# Antibody variants against addiction module toxin RelE

The target is addiction module toxin RelE from Pseudomonadota.

Target sequence: MKVFWTRDAQQDRLDIWEYLASENPGAAAHMDILFSTTAARLRSFPMMGKPGRIPGTRELIPHESYRLVYQIEADVLWVLALVHTSRMWPPLGDDQRHQQ

Starting antibody Fv, numbered sequentially along each chain: VH: QVQLVESGGGVVRPGRSLRLSCAASGFTFSNYKMNWVRQAPGKGLEWVAYIRARLNTAYYRDSVKGRFTISRDDSKNTLYLQMNSLRTEDTAVYYCARGIDSSTIELWSALAMEVWGLGTTVTVSS VL: DIVMTQSPLSLSVTPGEPASISCRSSQSLLTEAGEIALDWYLQKPGHSPQLLIYLASKRASGVPDRFSGSGSGTEYTLKISRVEAEDVGVYYCMQSLRVPLTFGQGTKLEIK

Computed backbone of the complex, before any changes:
């Protein structure tokens, strides 16, 4: 299974690096290795995440602070986003309110 | 048939707020990345922000982070730009722009802006 | 930020003749998927911008085949094989590799 990161997911990954590196460069490097390692595992085990909250996606948590969102199309796995686990997910529009 | 119509521009003093709207028609709005791009008088194009389809994550140029909020309401086929703490350097024509058709994940990644509105003018002056 | 530099900034062309506009990026625009994140726009006088070329070489819907794009590394070119009167305006390249998305300064094309 080929694994690609969308441009948006690459931007998320860069943003997380910059956020963490401003306080602790070692933590930034460790987190980025976790993201890389998790993506590599998905090559062999594409179904290891659970069905995502957005239809057609799957999710897993490589670290307690971040959710990795991905989707499989044909023989390709696309990492779509890295989202902080304390953020509301999925995001809501202006007229919508979060409901449980 | 495909159409984007911006509204909400005006003349305001520095420090005030404006909310721009972009009404979309002729396509399935929820499938597309949406952008705001601005052009100061006599100047070139400057990208402001985009919001993803489906996932609704938003990205901003540094000079507007914390002041501007891009959002969308897929039920109303409308894109918004809330502009707070406006500065004179925010004076521009603001264009709403739709991304390329996202029928596949590969095209979903593309950030090219295929359909543009006519623009709405924002003037920030003392 | 990725800086986009266009040349020439102004171009005067006889109708029917070819035209070429260059764009240079401060770093490579190659994506992980092997695509070039470079797009071209035309803004005709008094109009909104319109997309011409995306991913360096793909023509947008409805764009005539006299427009073509190419490039690699940090150098990109938009070519018009035979310039027509309707091609007058300002041409912008834009990188779409990373936020913030950035435009070149523009190239004004005029008819002699």
């Amino acid at each position: 299974m080929k694994v690609f990161w969308t441009r948006d997911a690459q931007q998320d990954r860069l943003d997380i690096w910059e956020y963490l590196a401003s306080e602790n460069p070692g933590a930034a490097a460790h987190m980025d290795i976790l993201f890389s390692t998790t993506a590599a595992r998905l090559r062999s085990f594409p179904m290891m995440g659970k069905p995502g909250r957005i239809p057609g996606t799957r999710e897993l948590i490589p670290h307690e602070s971040y959710r990795l969102v991905y989707q499989i199309e044909a023989d390709v796995l696309w990492v779509l986003a890295l989202v902080h686990t304390s953020r509301m997910w999925p995001p809501l529009g202006d007229d919508q309110r979060h409901q449980q | 048939q495909v159409q984007l119509v911006e509204s909400g521009g005006g003349v305001v003093r520095p420090g005030r707020s404006l909310r721009l709207s972009c009404a979309a028609s002729g396509f399935t709005f929820s499938n597309y990345k949406m952008n705001w791009v601005r052009q100061a008088p006599g100047k070139g194009l400057e990208w402001v922000a985009y919001i993803r389809a489906r996932l609704n994550t938003a990205y901003y140029r540094d000079s507007v982070k914390g002041r501007f909020t891009i959002s969308r309401d897929d039920s109303k086929n409308t894109l918004y730009l809330q502009m707070n703490s406006l500065r004179t350097e925010d004076t521009a024509v603001y264009y709403c722009a739709r991304g390329i058709d996202s029928s596949t994940i590969e095209l979903w990644s593309a950030l090219a802006m295929e359909v543009w509105g006519l623009g709405t003018t924002v003037t920030v002056s003392s | 930020d990725i800086v986009m530099t266009q040349s020439p900034l102004s171009l005067s062309v006889t109708p029917g003749e070819p035209a070429s506009i260059s764009c240079r990026s401060s770093q490579s625009l190659l994506t992980e998927a092997g695509e070039i994140a470079l797009d071209w726009y035309l803004q005709k006088p008094g109009h909104s911008p319109q997309l011409l070329i995306y991913l360096a070489s793909k023509r947008a819907s409805g764009v005539p085949d006299r427009f073509s794009g190419s490039g690699s590394g940090t150098e990109y070119t938009l070519k018009i094989s035979r310039v027509e009167a309707e091609d007058v305006g300002v041409y912008y390249c834009m990188q779409s590799l990373r936020v913030p998305l950035t435009f070149g300064q523009g190239t004004k094309l005029e008819i002699k």

All structures and binding changes described here are computed predictions, not laboratory measurements.

## The CDR-H1 and CDR-H2 loops

The heavy-chain Lys33Asn variant is predicted to engage the target far less strongly than the starting design, which remains the template, the best design so far and the one to which mutations are applied. Lys33, in CDR-H1, forms a salt bridge with Asp8 on a target helix. Asparagine is shorter and uncharged, and with it the antibody cannot be placed reliably on RelE. The charge pair is probably an important anchor.

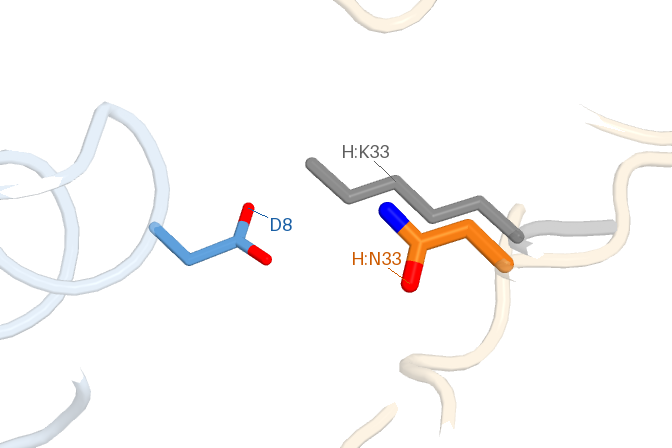
Heavy-chain Lys33Asn beside target Asp8, with the old side chain in gray, the new one in orange and target residues in blue. These views use one predicted model apiece and draw its polar contacts as dashes; the text follows the consensus of the predictions, so the two can differ.

Heavy-chain Arg54Tyr, in CDR-H2, brings no predicted gain or loss, so the template stands. The arginine hydrogen-bonds to target Gln71 and the backbone of target Pro55, whereas the tyrosine lies against target Ile54. The antibody shifts: heavy-chain Leu55 trades target Ile54 for Val83, and light-chain Val99 lets go of target Gln11. One set of contacts appears to substitute for another of similar worth.

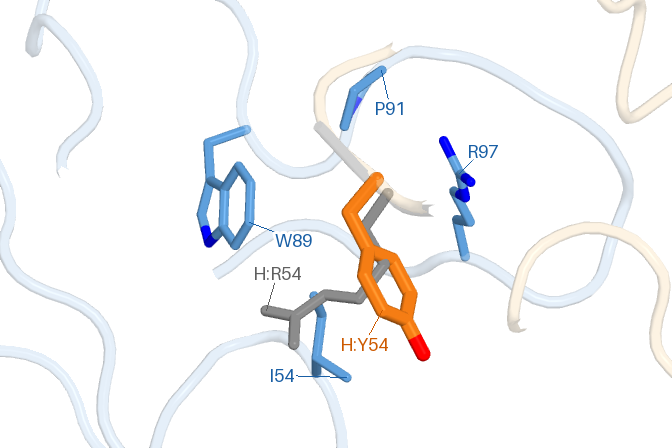
Heavy-chain Arg54Tyr with target Ile54, Trp89, Pro91 and Arg97, the old binder laid onto the new pose.

With the template as the baseline, heavy-chain Lys33Phe sharply lowers predicted affinity. Phenylalanine cannot form the salt bridge to target Asp8, and again no dependable binding mode emerges. Since neither a small polar residue nor a large aromatic one replaces lysine, its positive charge is likely what matters.

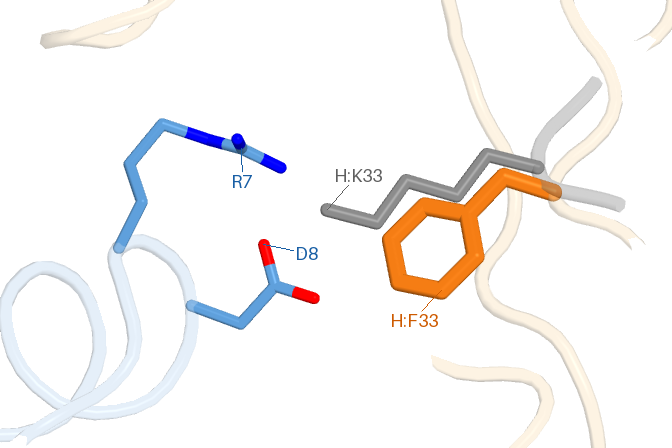
Heavy-chain Lys33Phe beside target Arg7 and Asp8.

## The CDR-H3 and CDR-L1 loops

The heavy-chain Trp108Phe variant is expected to engage the target about as strongly as the template, and is not carried forward. Trp108, in CDR-H3, rests against Leu80 on a target strand, while the smaller ring finds no lasting partner. Nearby, the backbone of heavy-chain Ile105 gains a hydrogen bond to target Glu73, and heavy-chain Ser109 settles against target Thr6. These gains may offset the loss.

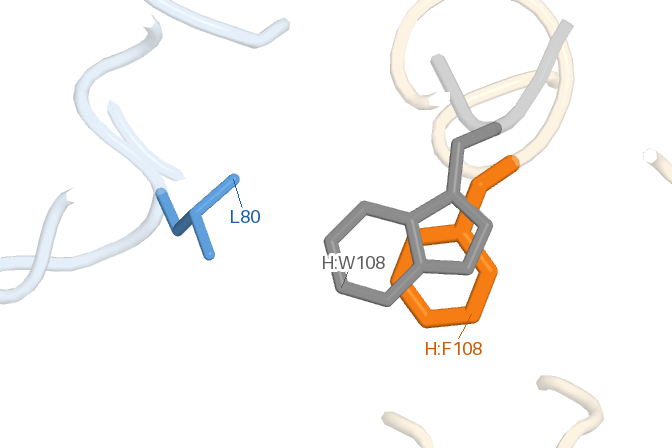
Heavy-chain Trp108Phe beside target Leu80.

The light-chain Thr31Arg variant is dropped, as it is predicted to bind worse. Thr31, in CDR-L1, has no persistent contact with RelE, and the variant's placement is uncertain, so the contacts do not explain this result.

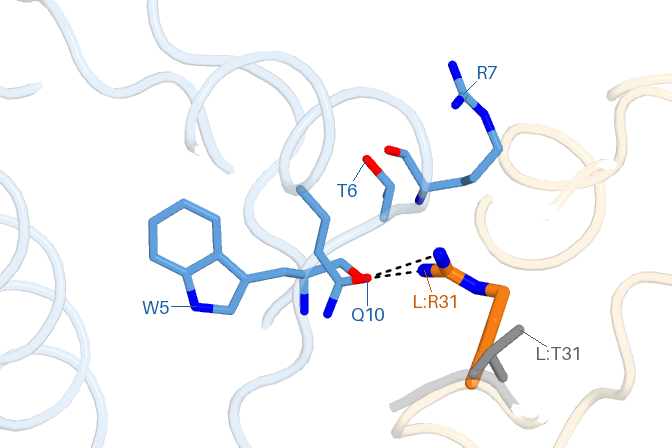
Light-chain Thr31Arg with target Trp5, Thr6, Arg7 and Gln10.

Relative to the template, light-chain Glu32Met lowers computed affinity. Glu32 hydrogen-bonds to target Gln10 and the backbone of target Trp5. Methionine has similar reach but is a poor hydrogen-bond acceptor. The variant gives no trustworthy complex to inspect, but losing those bonds is a plausible cause.

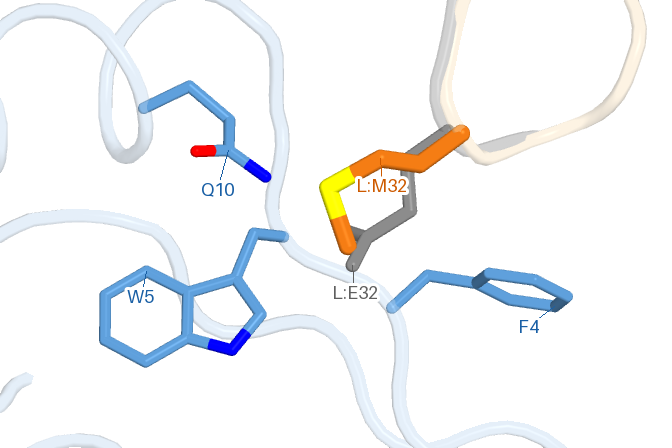
Light-chain Glu32Met with target Phe4, Trp5 and Gln10, the variant laid onto the template's pose.

The heavy-chain Ser109Tyr variant is modelled as engaging the target less strongly than the template. Ser109, in CDR-H3, hydrogen-bonds to target Arg7 through its own backbone. Tyrosine could in principle do the same, but its large ring may keep the loop from approaching closely. This reading is tentative because the variant's bound arrangement is unresolved.

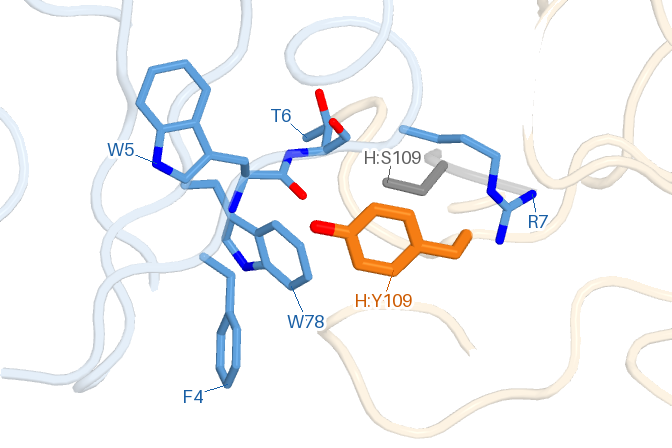
Heavy-chain Ser109Tyr with target Phe4, Trp5, Thr6, Arg7 and Trp78, the variant laid onto the template's pose.

The heavy-chain Leu111Gly variant is kept: it is predicted to bind better and becomes the template. Leu111, also in CDR-H3, presses against target Arg7, which glycine only grazes. Reduced contact does not by itself explain a gain. Removing the side chain may give the arginine more room, or glycine's flexible backbone may let the loop adopt a more favorable shape.

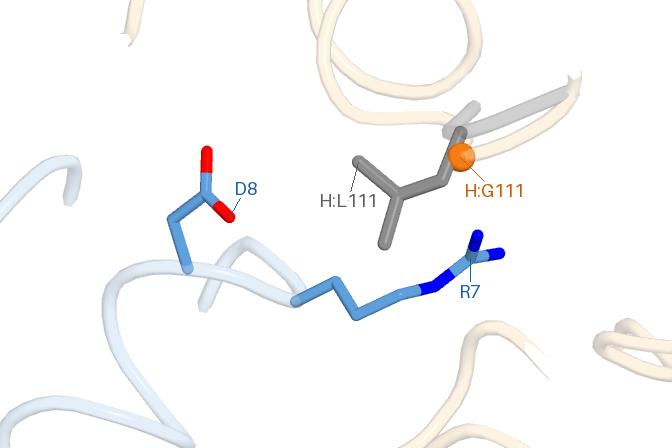
Heavy-chain Leu111Gly beside target Arg7 and Asp8.

## CDR-H2 and heavy-chain position 105

Against this new baseline, heavy-chain Arg54His lowers predicted affinity. The hydrogen bonds to target Gln71 and the Pro55 backbone give way to contact with target Ile54, and heavy-chain Leu55 loses its hold on target Leu80. Tyrosine gives up the same bonds without penalty on the earlier template, so their loss is unlikely to be the whole explanation. The smaller histidine ring may compensate less well.

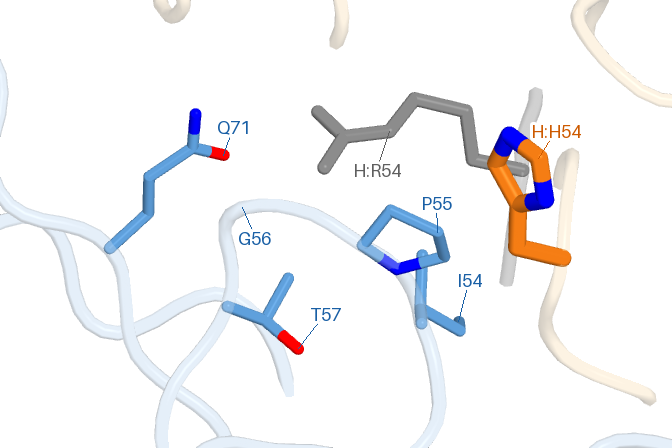
Heavy-chain Arg54His with target Ile54, Pro55, Gly56, Thr57 and Gln71.

The heavy-chain Arg52Asn variant is predicted to engage the target more strongly than the template, and replaces it. Arg52 lies along target Asp8, forms a salt bridge with it and hydrogen-bonds to the backbone of target Leu80. Asparagine simply hydrogen-bonds to Asp8, so the benefit is not evident from contacts alone. With heavy-chain Lys33 already supplying a countercharge, a compact neutral partner may fit better than another long, positive side chain.

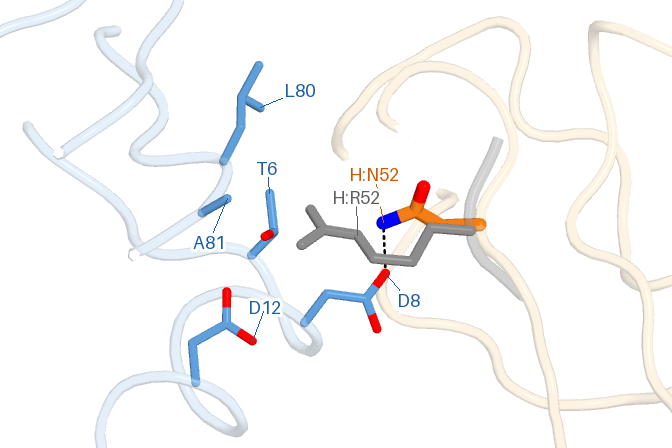
Heavy-chain Arg52Asn with target Thr6, Asp8, Asp12, Leu80 and Ala81.

The variant combining heavy-chain Tyr50Phe, Tyr59Trp and Ile105Pro is dropped, with far worse predicted binding. Lacking the hydroxyl, Phe50 loses the hydrogen bond to target Asp8 and most of its contact there. Trp59 still meets target Asp8 and Gln11, but gives up the tyrosine's hydrogen bond to Asp12, reaching instead to target Arg97 and hydrogen-bonding to His98. Ile105 spans target Gln71, Glu73, Trp78 and Leu80, of which proline retains only Trp78. The antibody also shifts. Any of these changes could be costly, and their shares cannot be separated.

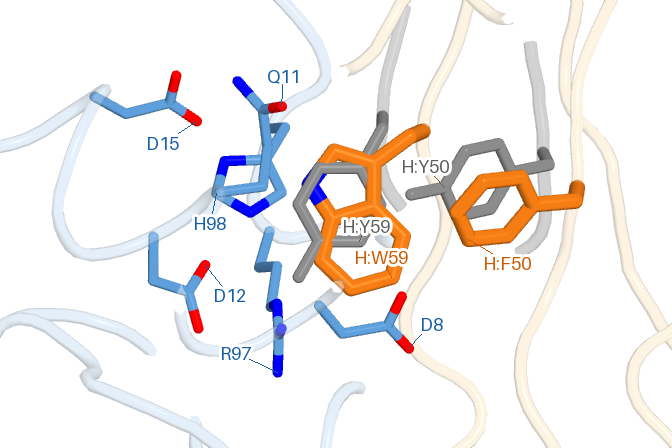
Heavy-chain Tyr59Trp and Tyr50Phe with target Asp8, Gln11, Asp12, Asp15, Arg97 and His98.

Compared with the template, heavy-chain Ile105Ser lowers expected affinity. Isoleucine covers the target strand residues Gln71, Glu73, Trp78 and Leu80, whereas serine scarcely reaches Glu73. A salt bridge gained between heavy-chain framework Arg19 and target Asp94 does not make up the difference. The patch seems to need nonpolar bulk, which would also fit proline's reduced contact there.

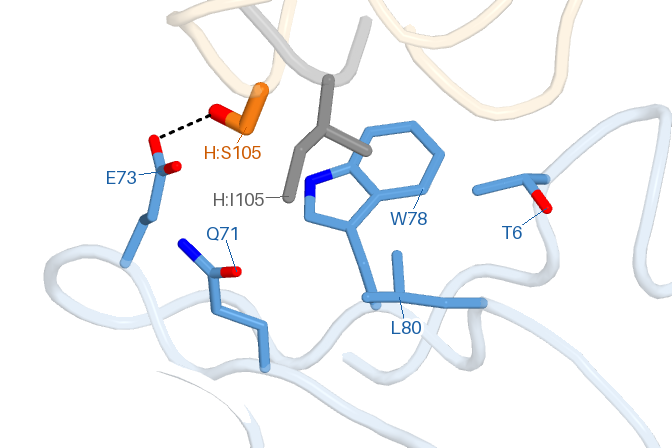
Heavy-chain Ile105Ser with target Thr6, Gln71, Glu73, Trp78 and Leu80.

The variant carrying heavy-chain Arg54Tyr, Leu55Gly and Tyr59Arg is computed to engage the target far less strongly than the template. Tyr54 exchanges the hydrogen bond to target Gln71 for contact with target Arg53, Ile54, Val69 and Val83. Gly55 vacates the hydrophobic surface that leucine covers on target Ile54, Leu80 and Trp89. Arg59 forms a salt bridge with target Asp8 and stays against Gln11, but loses the hydrogen bond to Asp12.

As the antibody shifts, heavy-chain Ser30 and Ala53 gain hydrogen bonds to target Arg53. Meanwhile heavy-chain Thr57 leaves target Trp89, and hydrogen bonds are lost from heavy-chain Asn52 to target Asp8 and from light-chain Glu32 to target Gln10. Because Arg54Tyr alone is neutral on the starting design, suspicion falls on the other two mutations, although neither is isolated.

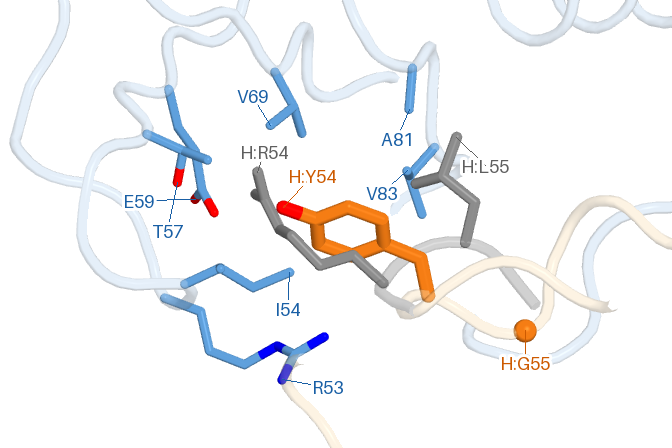
Heavy-chain Arg54Tyr and Leu55Gly with target residues including Arg53, Ile54, Val69 and Val83, the old binder laid onto the new pose.

Heavy-chain Arg54His, now on the template containing Asn52, is predicted to bind worse and is dropped. The hydrogen bond to target Gln71 disappears, and histidine only brushes target Ile54. Heavy-chain Trp108 loses target Leu80, while heavy-chain Tyr50 gains packing and a hydrogen bond with target Arg7. The same outcome on two templates suggests that histidine itself suits this site poorly.

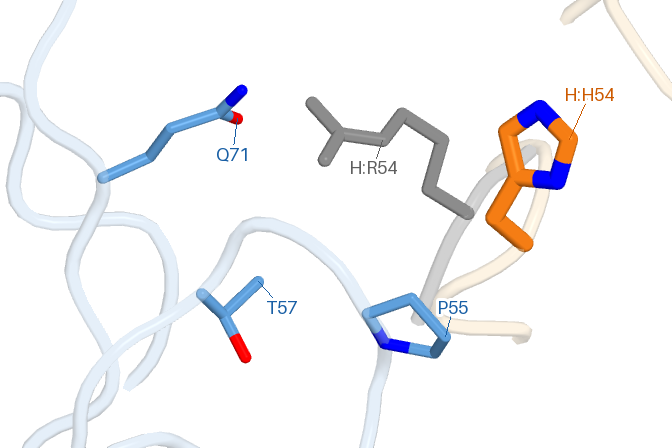
Heavy-chain Arg54His with target Pro55, Thr57 and Gln71.

## Around target Arg7, Asp8 and Pro91

With the template as the baseline, heavy-chain Asn56Leu and Ser109Asp together with light-chain Leu97Ala raise predicted affinity, and all three are carried forward. Leu56 sits against target Pro91, a nonpolar ring that asparagine hardly reaches. Ser109 has only marginal contact with target Arg7 in the template, but Asp109 fits against target Thr6 and Arg7, with hydrogen bonding that involves both its own backbone and the arginine's. It does so despite the nearby like charge of target Asp8. In CDR-L3, Ala97 merely skims target Arg7, as leucine does.

Elsewhere, heavy-chain Tyr50 and light-chain Val99 close in on target Arg7, the tyrosine adding a hydrogen bond. Heavy-chain Trp108 leaves target Leu80, and light-chain Glu32 and Val99 lose hydrogen bonds to target Gln10 and Gln11, respectively. A closer fit around target Arg7 and Pro91 may outweigh these losses, but no single mutation can be credited.

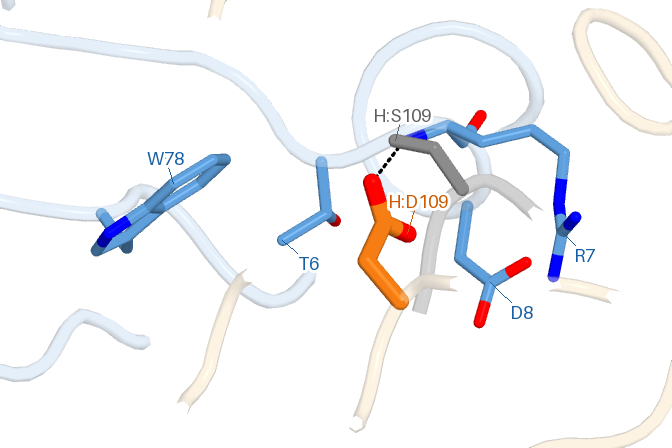
Heavy-chain Ser109Asp with target Thr6, Arg7, Asp8 and Trp78.

The heavy-chain Asn52Phe variant is predicted to engage the target far less strongly than the template, so asparagine stays. The phenyl ring cannot reproduce the hydrogen bond to target Asp8, and the complex is no longer well defined. Both arginine and asparagine offer that carboxylate a polar partner, whereas phenylalanine probably crowds it and offers none.

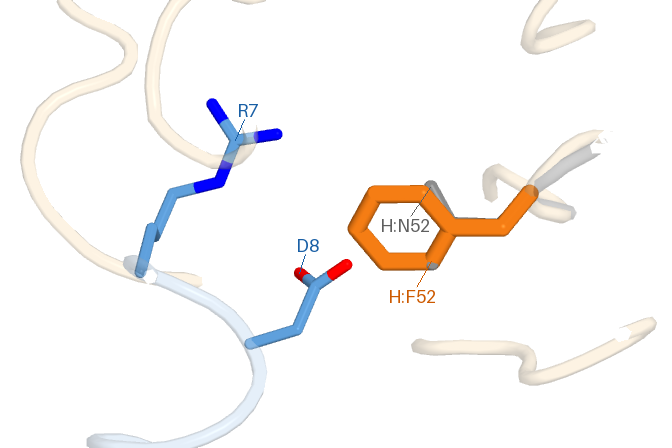
Heavy-chain Asn52Phe with target Arg7 and Asp8, the variant laid onto the template's pose.

## The interface as a whole

The best design of the series carries heavy-chain Arg52Asn, Asn56Leu, Ser109Asp and Leu111Gly, with light-chain Leu97Ala. It is predicted to bind far better than the starting design, and its interface is modelled with confidence.

Final sequence: VH: QVQLVESGGGVVRPGRSLRLSCAASGFTFSNYKMNWVRQAPGKGLEWVAYINARLLTAYYRDSVKGRFTISRDDSKNTLYLQMNSLRTEDTAVYYCARGIDSSTIELWDAGAMEVWGLGTTVTVSS VL: DIVMTQSPLSLSVTPGEPASISCRSSQSLLTEAGEIALDWYLQKPGHSPQLLIYLASKRASGVPDRFSGSGSGTEYTLKISRVEAEDVGVYYCMQSARVPLTFGQGTKLEIK

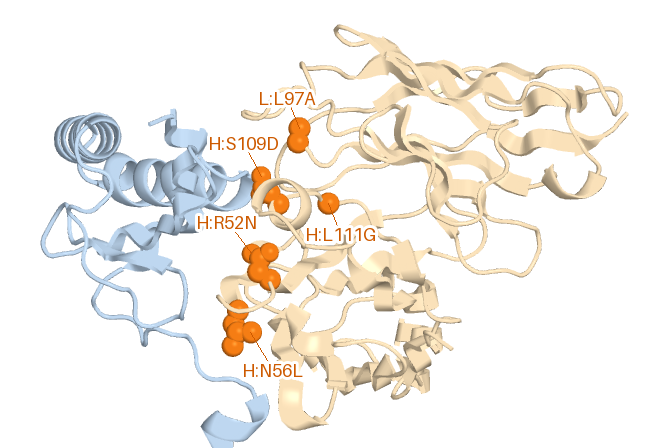
The whole final complex, with the target in pale blue, the binder in pale orange and the side chains that differ from the start as orange spheres.

The predictions favor a binder organized around target Arg7 and Asp8. For Asp8, they favor a positive lysine at heavy-chain 33 and a compact hydrogen-bonding residue at heavy-chain 52. Near Arg7, they prefer glycine to leucine at heavy-chain 111. Heavy-chain Leu56 and Asp109 and light-chain Ala97 are favored as a set.

Around this center, the predictions favor a branched hydrophobic residue at heavy-chain 105 against target Trp78 and its neighbors, and a hydrogen-bond acceptor at light-chain 32 for the backbone of target Trp5. Arginine suits heavy-chain 54, where tyrosine does as well on the starting design. Heavy-chain Tyr50 and Tyr59 hydrogen-bond to the target helix, and heavy-chain Leu55 covers target Ile54, Leu80 and Trp89. These three appear worth retaining, although the evidence comes only from combined mutations.

The predictions disfavor removing the charge at heavy-chain 33, placing aromatic bulk at heavy-chain 52 or 109, and using histidine at heavy-chain 54 or serine at heavy-chain 105. On the light chain, they disfavor arginine at 31 and methionine at 32.